The starting design is a 94-residue minibinder with three helices, set against a bacterial GFA family protein.

Target: MEGQCLCGAVSIQTGRRDRLDVCHCGMCRRWGGGPMLAVHCGKDSQITGLEHVKVYISSDWAERGFCDTCGTHLFYKLKGSDEYVFTAGLFQQGADFVMGSQIFIDKKPEYYTFAEQTPVMTEAEVFEKYGPP

Starting binder: GKSKKKVKKLMKKIKMYSAFLDKLFLKKLDKAKDEKEKKEIMDLFHFQKKEMDKLVKEAQELAKNYKDDSKKKLKKILKKMKDIVKAFIKMLIF

Here is the predicted structure of the unmutated complex.
Amino acid sequence: MEGQCLCGAVSIQTGRRDRLDVCHCGMCRRWGGGPMLAVHCGKDSQITGLEHVKVYISSDWAERGFCDTCGTHLFYKLKGSDEYVFTAGLFQQGADFVMGSQIFIDKKPEYYTFAEQTPVMTEAEVFEKYGPP
Amino acid sequence: GKSKKKVKKLMKKIKMYSAFLDKLFLKKLDKAKDEKEKKEIMDLFHFQKKEMDKLVKEAQELAKNYKDDSKKKLKKILKKMKDIVKAFIKMLIF
Repeated sequence: MEGQCLCGAVSIQTGRRDRLDVCHCGMCRRWGGGPMLAVHCGKDSQITGLEHVKVYISSDWAERGFCDTCGTHLFYKLKGSDEYVFTAGLFQQGADFVMGSQIFIDKKPEYYTFAEQTPVMTEAEVFEKYGPP
Repeated sequence: GKSKKKVKKLMKKIKMYSAFLDKLFLKKLDKAKDEKEKKEIMDLFHFQKKEMDKLVKEAQELAKNYKDDSKKKLKKILKKMKDIVKAFIKMLIF
């Protein structure tokens, strides 16, 4: 499937994906102006126009990429990793995405709610399932 | 005193987050398909583990040489460690 930034300077080619997940954490909302609708594309992505990709190191471990011309937010990834999580809105075929799950639902402000019925997890539930005992 | 008890609780949490990162790494390593993927995971973990161990050492020094601002500094370290774990968990869930 194909995606691009608003101005077209950056384009993404990746394998087909049919699912997105939602992160309501404060950092995602501050970065994008809303929750991140995320598509995990793994290692099978190719980015054209890398000279236009600016990277912000949002923590010692996380990087967030955006287009230096139009500002379009592109990806979240771990520092040193070649696995990419792209924003769902980049992809032309993205109308076919199905919403999978929503994480950090307790960090979601009350002024929005998705109508989709999905699994949700609070920060505590995320840490209980994936974190230390 | 009461401040020493709170510092011990903070140190317990800091060590728990460090141990949890080791657990996440071992889980990811266990799912590796070949030696190339194992090496990539080990290189990534090695880089990130160095930073986590640095934070644990800093916390241990603050607890050993307790001062009036040690509790605030330990809470900042704990927040950094929680943020590291959140970053890994996001990649696992996504």

The binder's third helix and tail supply most of the interface, lying across a largely hydrophobic surface that includes the target's Tyr76, Leu78, Ile103, Phe104 and Phe127. The first helix reaches the target's C-terminal end, and the second runs past its Trp61 and the loop around Lys79. All structures and binding outcomes here are computed, not measured.

The first step is Tyr17→Gln, in the first helix, where the tyrosine rests against the target's Phe127. With this variant, the binder is predicted to hold the target more loosely, and no reliable pose emerges. A flexible amide is probably a poor replacement for one aromatic ring meeting another. The tyrosine stays.

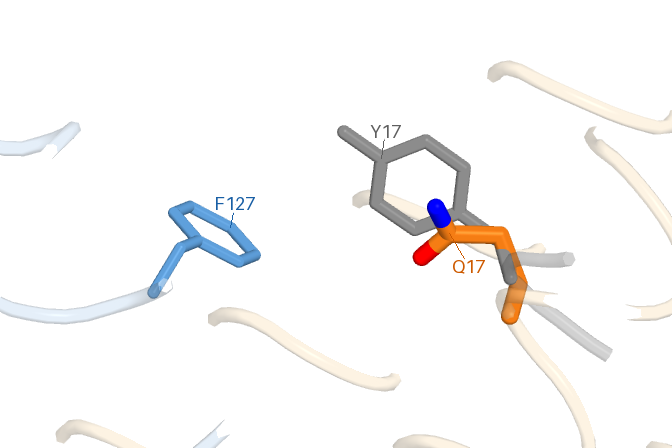
Tyr17→Gln beside the target's Phe127, with the old side chain in gray, the new one in orange and target residues in blue. Here and below, any dashes link polar atoms that lie close in one sampled model; the text follows the consensus of the predictions, so the two can differ.

Next is Glu40→Phe, in the second helix, replacing a salt bridge partner of the target's Lys43. Predicted affinity after the substitution is reduced, and the complex cannot be modelled with confidence. A bulky, greasy ring may be hard to accommodate at this polar edge, so the starting sequence remains the working design.

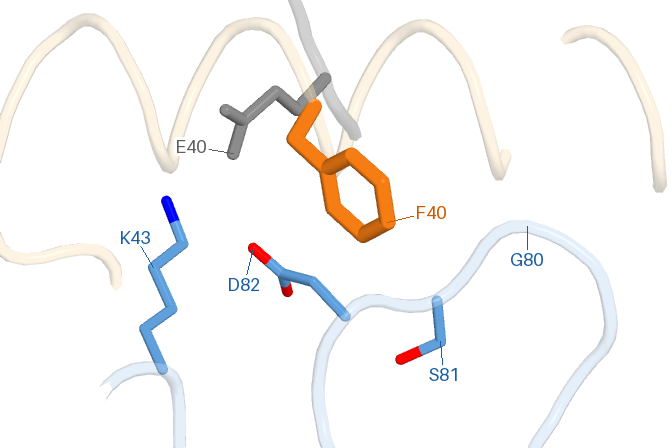
Glu40→Phe with the target's Lys43, Gly80, Ser81 and Asp82.

Lys80→Arg changes a third-helix residue that has no consistent contact with the target. As a result, computed affinity increases. The arginine lies against the target's Asp60 and forms a salt bridge with it, likely helped by its slightly longer reach and broad guanidinium group. Arg80 joins the working design.

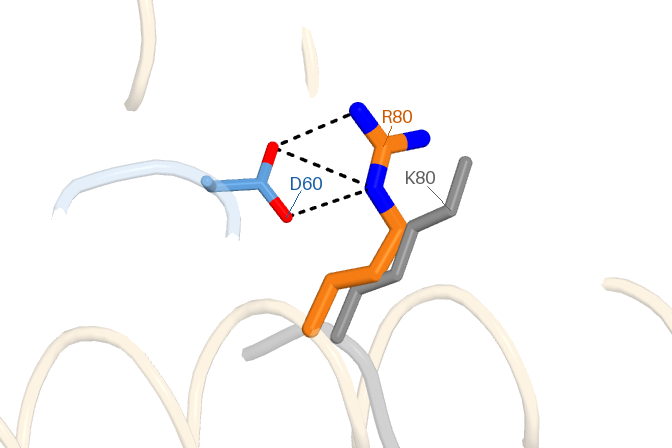
Lys80→Arg next to the target's Asp60.

The following step combines Lys82→Arg, Ala87→Asp and Phe94→Leu. On the target, the lysine pairs with Glu123 and touches Phe127, the alanine grazes Ala62, Tyr76 and Leu78, and the terminal phenylalanine sits among Asp21, Cys23, Ala38, His40, Val85 and Ile103. The modelled verdict is improved binding.

The binder's Arg82 keeps the lysine's partners. Its Asp87 hydrogen bonds to the target's Ser59 and Tyr76, and its Leu94 stays at the same site while giving up the target's His40 and Val85. The new hydrogen bonds are a plausible source of the gain, but no substitution is tested alone, so none can take the credit. All three are carried forward.

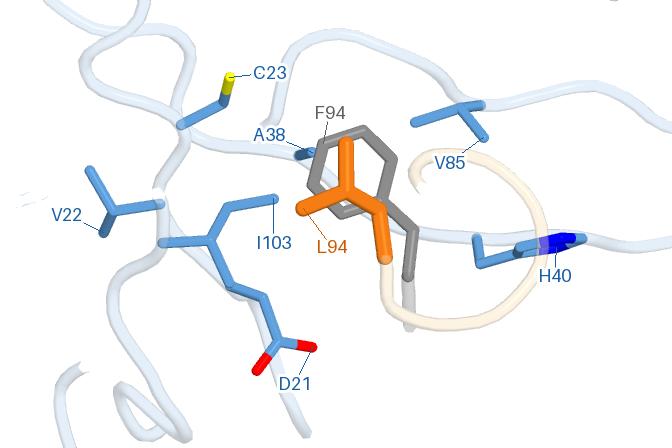
Phe94→Leu among the target's Asp21, Cys23, Ala38, His40, Val85 and Ile103.

Gln48→Met alters a second-helix residue that leans on the target's Trp61. The variant is expected to bind less tightly. Methionine keeps that contact and adds the target's Leu78, but the binder's Met52, Arg80 and Asp87 each lose some packing in the same region. The extra hydrophobic contact may come at the expense of the neighbours' fit. Glutamine is retained.

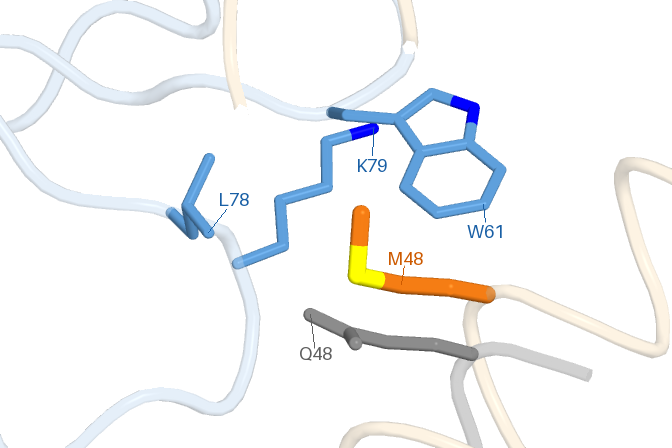
Gln48→Met with the target's Trp61, Leu78 and Lys79.

Phe47→Ala removes the adjacent ring, which lies along the target's Lys79. Predicted affinity is essentially unchanged. Alanine makes no lasting contact, which suggests that the ring contributes little despite its size. With nothing gained, the working design keeps Phe47.

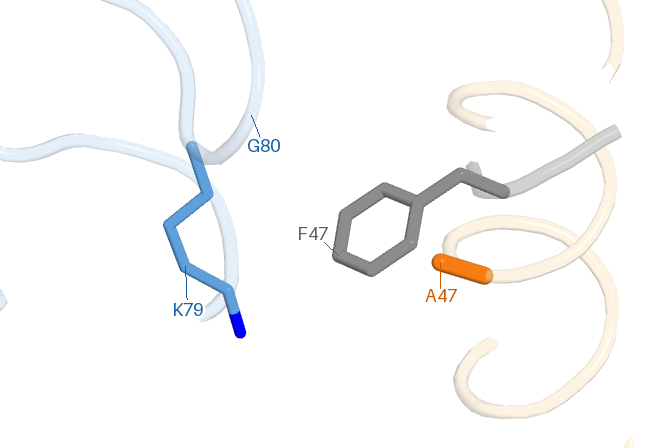
Phe47→Ala near the target's Lys79 and Gly80.

Arg80→Pro replaces the arginine paired with the target's Asp60. Computed affinity falls sharply. Proline makes no stable contact, and several second-helix contacts disappear too, including the binder's Met52 against the target's Trp61. Beyond removing the salt bridge, proline lacks the backbone NH that a helix needs, so it probably distorts the main binding helix. Arg80 stays.

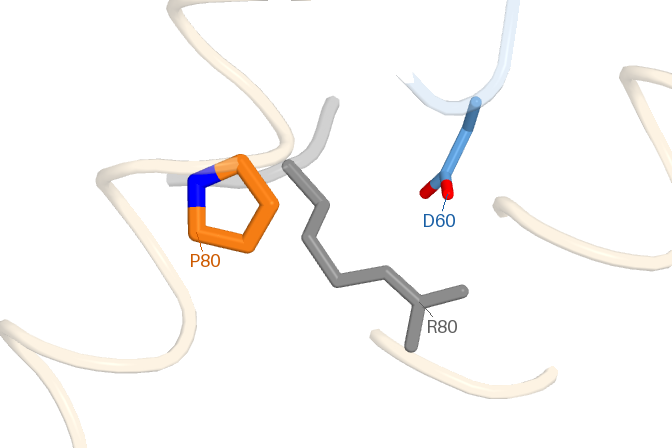
Arg80→Pro beside the target's Asp60.

Glu40→Ser returns to the glutamate that pairs with the target's Lys43 while sitting near its like-charged Asp82. The predicted verdict is no real change in binding. Serine only brushes those two residues. The salt bridge thus appears dispensable, perhaps because the nearby repulsion offsets it, and the earlier phenylalanine result looks more like a problem of bulk or hydrophobicity. The substitution is not adopted.

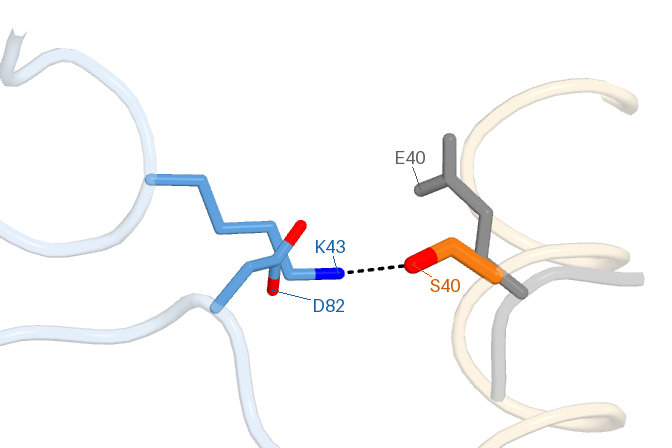
Glu40→Ser with the target's Lys43 and Asp82.

Leu44→Gln, one turn along the second helix, changes a residue touching the target's Gly80 and Ser81. In the model, the binder holds the target about as before. Glutamine keeps only the contact with the target's Ser81, and this small, polar loop seems to have little need for a hydrophobic partner. The working design is unchanged.

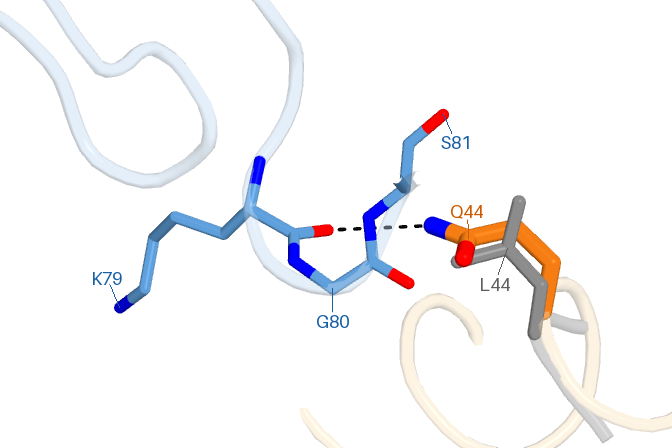
Leu44→Gln against the target's Lys79, Gly80 and Ser81.

Leu94→Arg swaps the terminal residue nestled among the target's Asp21, Cys23, Ala38 and Ile103. Predicted affinity afterwards is greatly reduced. The arginine leaves those partners and makes only a backbone hydrogen bond to the target's Arg19, while the binder's Met91 loses a backbone hydrogen bond to the target's His40. A site that accepts phenylalanine or leucine apparently has no place for a long, charged side chain, even with an aspartate nearby. Leucine remains.

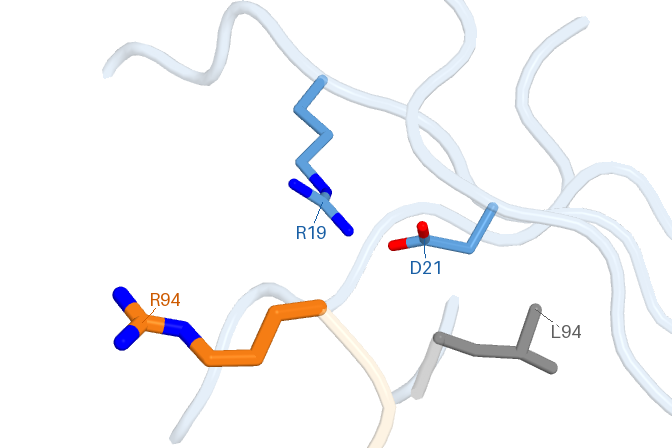
Leu94→Arg near the target's Arg19 and Asp21, with the old binder overlaid on the new pose.

Glu40→Asp shortens the acidic side chain lying between the target's Lys43 and Asp82. Computed affinity holds. The salt bridge is lost and the like-charge neighbour remains, further evidence that this ion pair matters little. The working design keeps its glutamate.

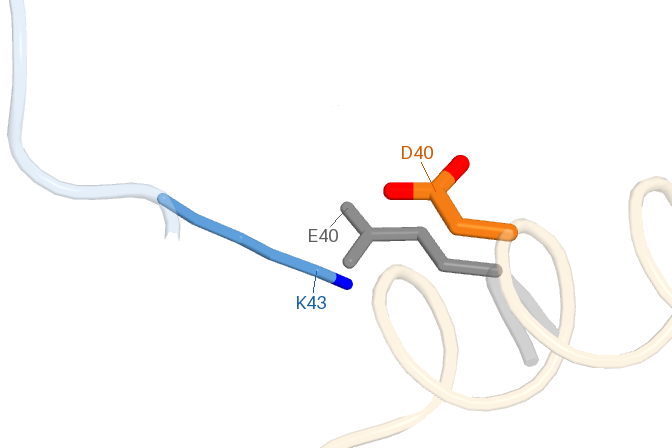
Glu40→Asp beside the target's Lys43.

Phe25→Tyr adds a hydroxyl to a first-helix ring that touches the target's Trp61 in the working design. The modelled verdict is much the same binding. Tyrosine has no persistent target contact, so the phenylalanine's contribution is probably marginal. The change is not carried forward.

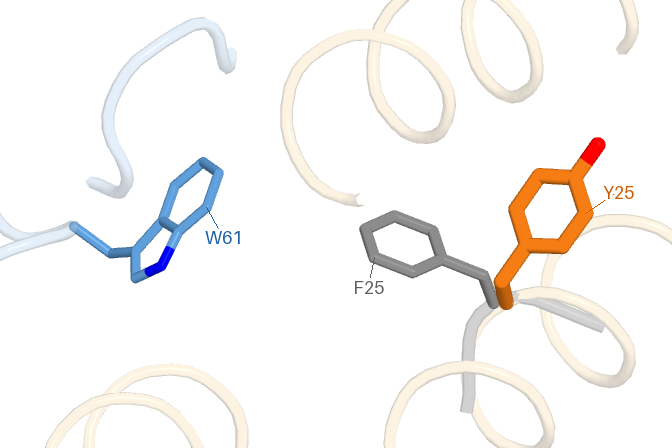
Phe25→Tyr near the target's Trp61.

Ala19→Val enlarges a first-helix residue with no regular target contact. The variant is predicted to bind about as tightly as the working design. Valine does not engage the target either, which likely explains the indifference. Alanine stays.

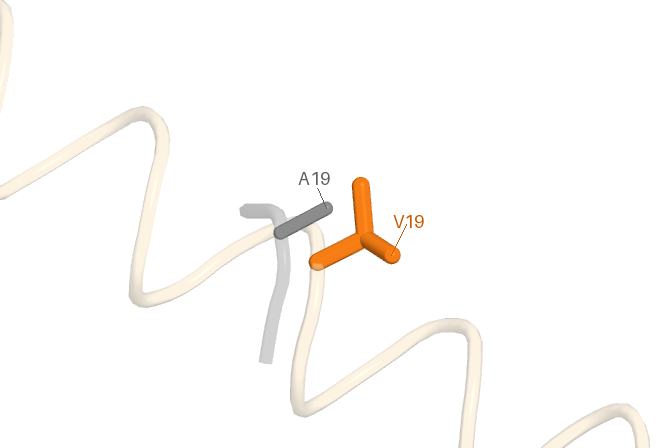
Ala19→Val, with no target residue close enough to be drawn.

Phe20→Ile changes the next residue, whose ring lies over the target's Gly131 and Pro132. Expected affinity is much reduced, and the prediction no longer settles on a trustworthy pose. Flat aromatic rings stack well against proline and the exposed backbone at glycine. Isoleucine is hydrophobic too, but its shorter, branched shape probably cannot do that job. Phe20 is kept.

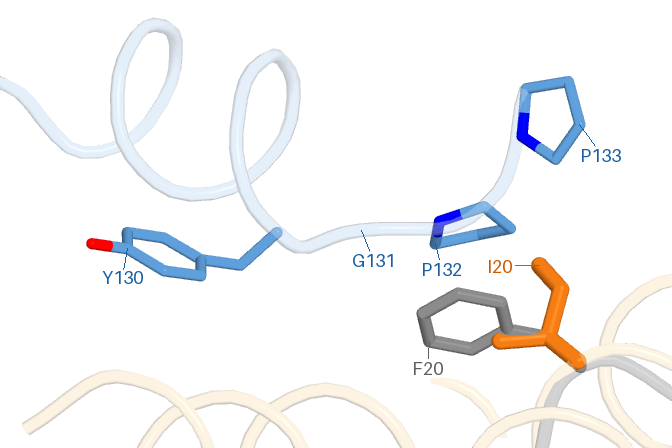
Phe20→Ile with the target's Tyr130, Gly131, Pro132 and Pro133, the variant overlaid on the earlier design's pose.

Lys86→Ile replaces a third-helix lysine that lies against the target's Phe104 and Phe127 and forms a salt bridge with its Glu123. Predicted affinity holds steady. Isoleucine loses the ion pair but still touches both rings, and the binder's Lys90 picks up the target's Cys23 and Cys25. Either the aliphatic contact is what counts here or the gains and losses cancel. The lysine remains.

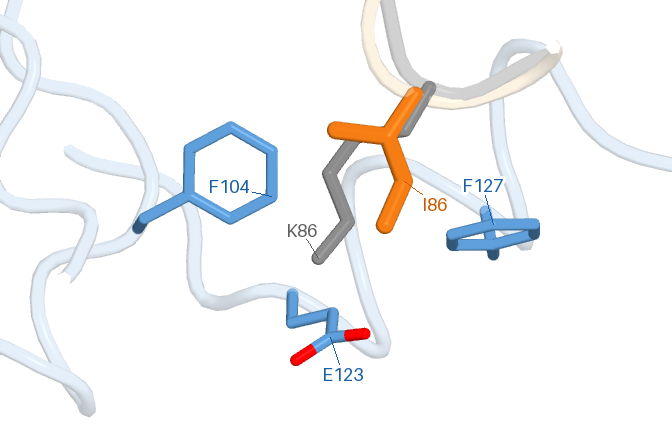
Lys86→Ile with the target's Phe104, Glu123 and Phe127.

Ile93→Phe changes the last residue of the third helix, which sits among the target's Ile103, Met121, Val126 and Tyr130. The computed verdict is greatly improved binding. The ring gives up the target's Val126, keeps the other partners and extends to its Asp21 and Ser101.

The pose also shifts. The binder's Lys13 gains a salt bridge and its Tyr17 a hydrogen bond, both to the target's Glu123, and that tyrosine now meets the target's Phe127. Some contacts go, including the salt bridge from the binder's Lys28 to the target's Glu83. The benefit probably comes from both a better-filled pocket and the reseated first helix. Phe93 enters the working design.

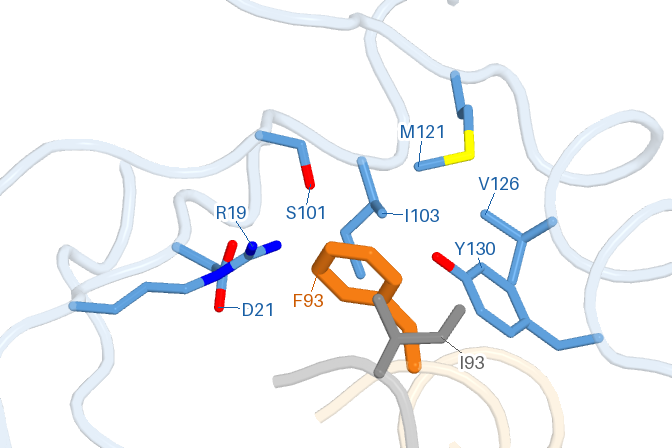
Ile93→Phe among the target's Asp21, Ser101, Ile103, Met121, Val126 and Tyr130.

Lys23→Leu alters a first-helix residue that now touches the target's Pro132. With this substitution, the binder is predicted to bind far more weakly. Leucine contacts the target's Gly131 as well as Pro132, and the binder's Leu24 and Lys27 reach the target's Tyr130. However, the binder's Lys13 and Tyr17 both lose their bonds to the target's Glu123. The new packing may draw the helix away from a more valuable arrangement, so Lys23 stays.

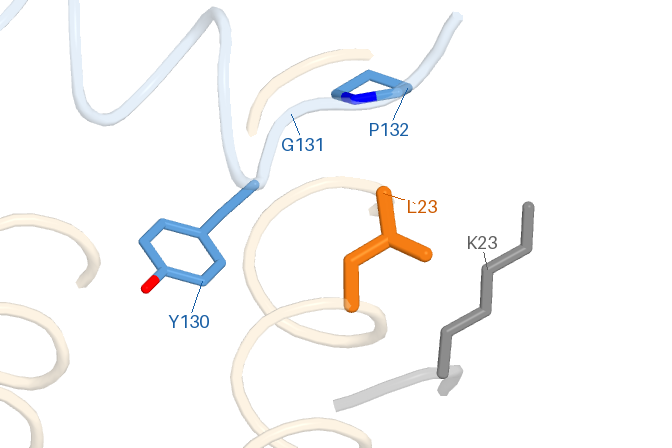
Lys23→Leu with the target's Tyr130, Gly131 and Pro132, the old binder overlaid on the new pose.

Gln48→Met is then tried in the current working design, where the glutamine both touches the target's Trp61 and makes a backbone hydrogen bond with it. Modelled affinity is strongly reduced. Methionine trades the target's Trp61 for Leu78, the pose moves, and the first helix again loses its bonds to the target's Glu123. Methionine has now fared worse in both backgrounds, suggesting that glutamine helps position the binder at the tryptophan. It is retained.

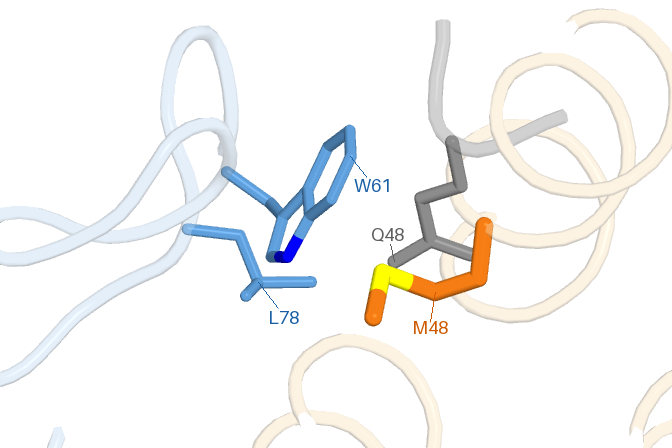
Gln48→Met with the target's Trp61 and Leu78.

Another step combines Lys13→Arg, Leu55→Val and Phe88→Leu. On the target, the lysine pairs with Glu123, the leucine only skims Asp60, and the phenylalanine spans Trp61 and Phe127. Together the substitutions cause a large drop in predicted affinity.

The binder's Arg13 finds no steady partner, Val55 stays marginal, and Leu88 keeps the target's Trp61 but no longer reaches its Phe127. The hydrogen bonds from the binder's Tyr17 and Gln48 also vanish. Losing the salt bridge or the bridging ring could each account for the drop, and this step cannot separate them. None of the three is kept.

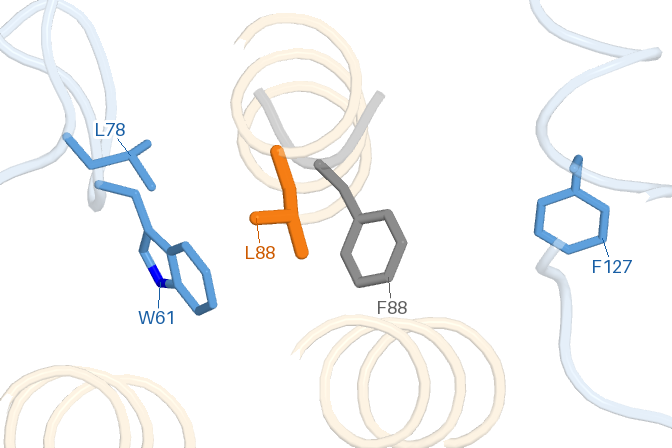
Phe88→Leu with the target's Trp61, Leu78 and Phe127.

The best design overall carries Lys80→Arg, Lys82→Arg, Ala87→Asp, Ile93→Phe and Phe94→Leu. It is predicted to bind far better than the starting design, with a confidently modelled interface.

Final binder: GKSKKKVKKLMKKIKMYSAFLDKLFLKKLDKAKDEKEKKEIMDLFHFQKKEMDKLVKEAQELAKNYKDDSKKKLKKILKRMRDIVKDFIKMLFL

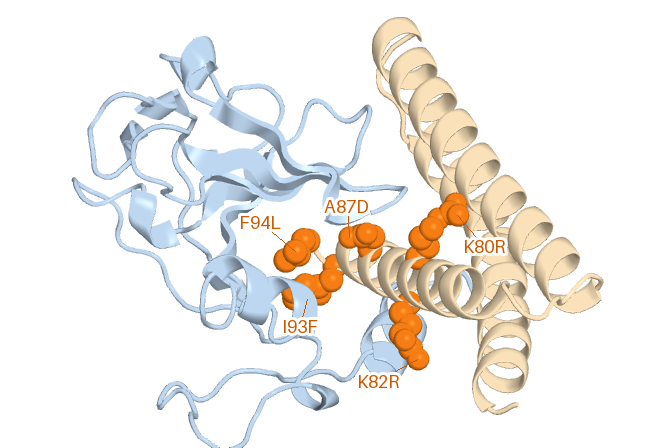
The whole final complex, with the target in pale blue, the binder in pale orange and side chains that differ from the start as orange spheres.

For this target, the predictions favor a binder anchored by an intact third helix with a hydrophobic end: an aromatic ring at position 93 against the target's Ile103, Met121 and Tyr130, and a nonpolar residue at 94. They also favor arginine at binder position 80, facing the target's Asp60. The binder's Asp87, bonded to the target's Ser59 and Tyr76, and its Phe88, spanning the target's Trp61 and Phe127, look worth keeping, though each was changed only alongside other residues.

Elsewhere on the binder, the models prefer aromatic rings at 17 and 20 for the target's Phe127 and Pro132, lysine at 23, and glutamine at 48 beside the target's Trp61. Weakening of the first helix's hold on the target's Glu123 repeatedly accompanies large predicted losses. Binder positions 19, 25, 44, 47 and 86 tolerate the substitutions tried, and 40 accepts small polar or acidic residues. The things to avoid are proline in the binding helix, arginine at 94, a bulky ring at 40, and added hydrophobic contacts at 23 or 48 that come at the cost of the polar bonds holding the pose.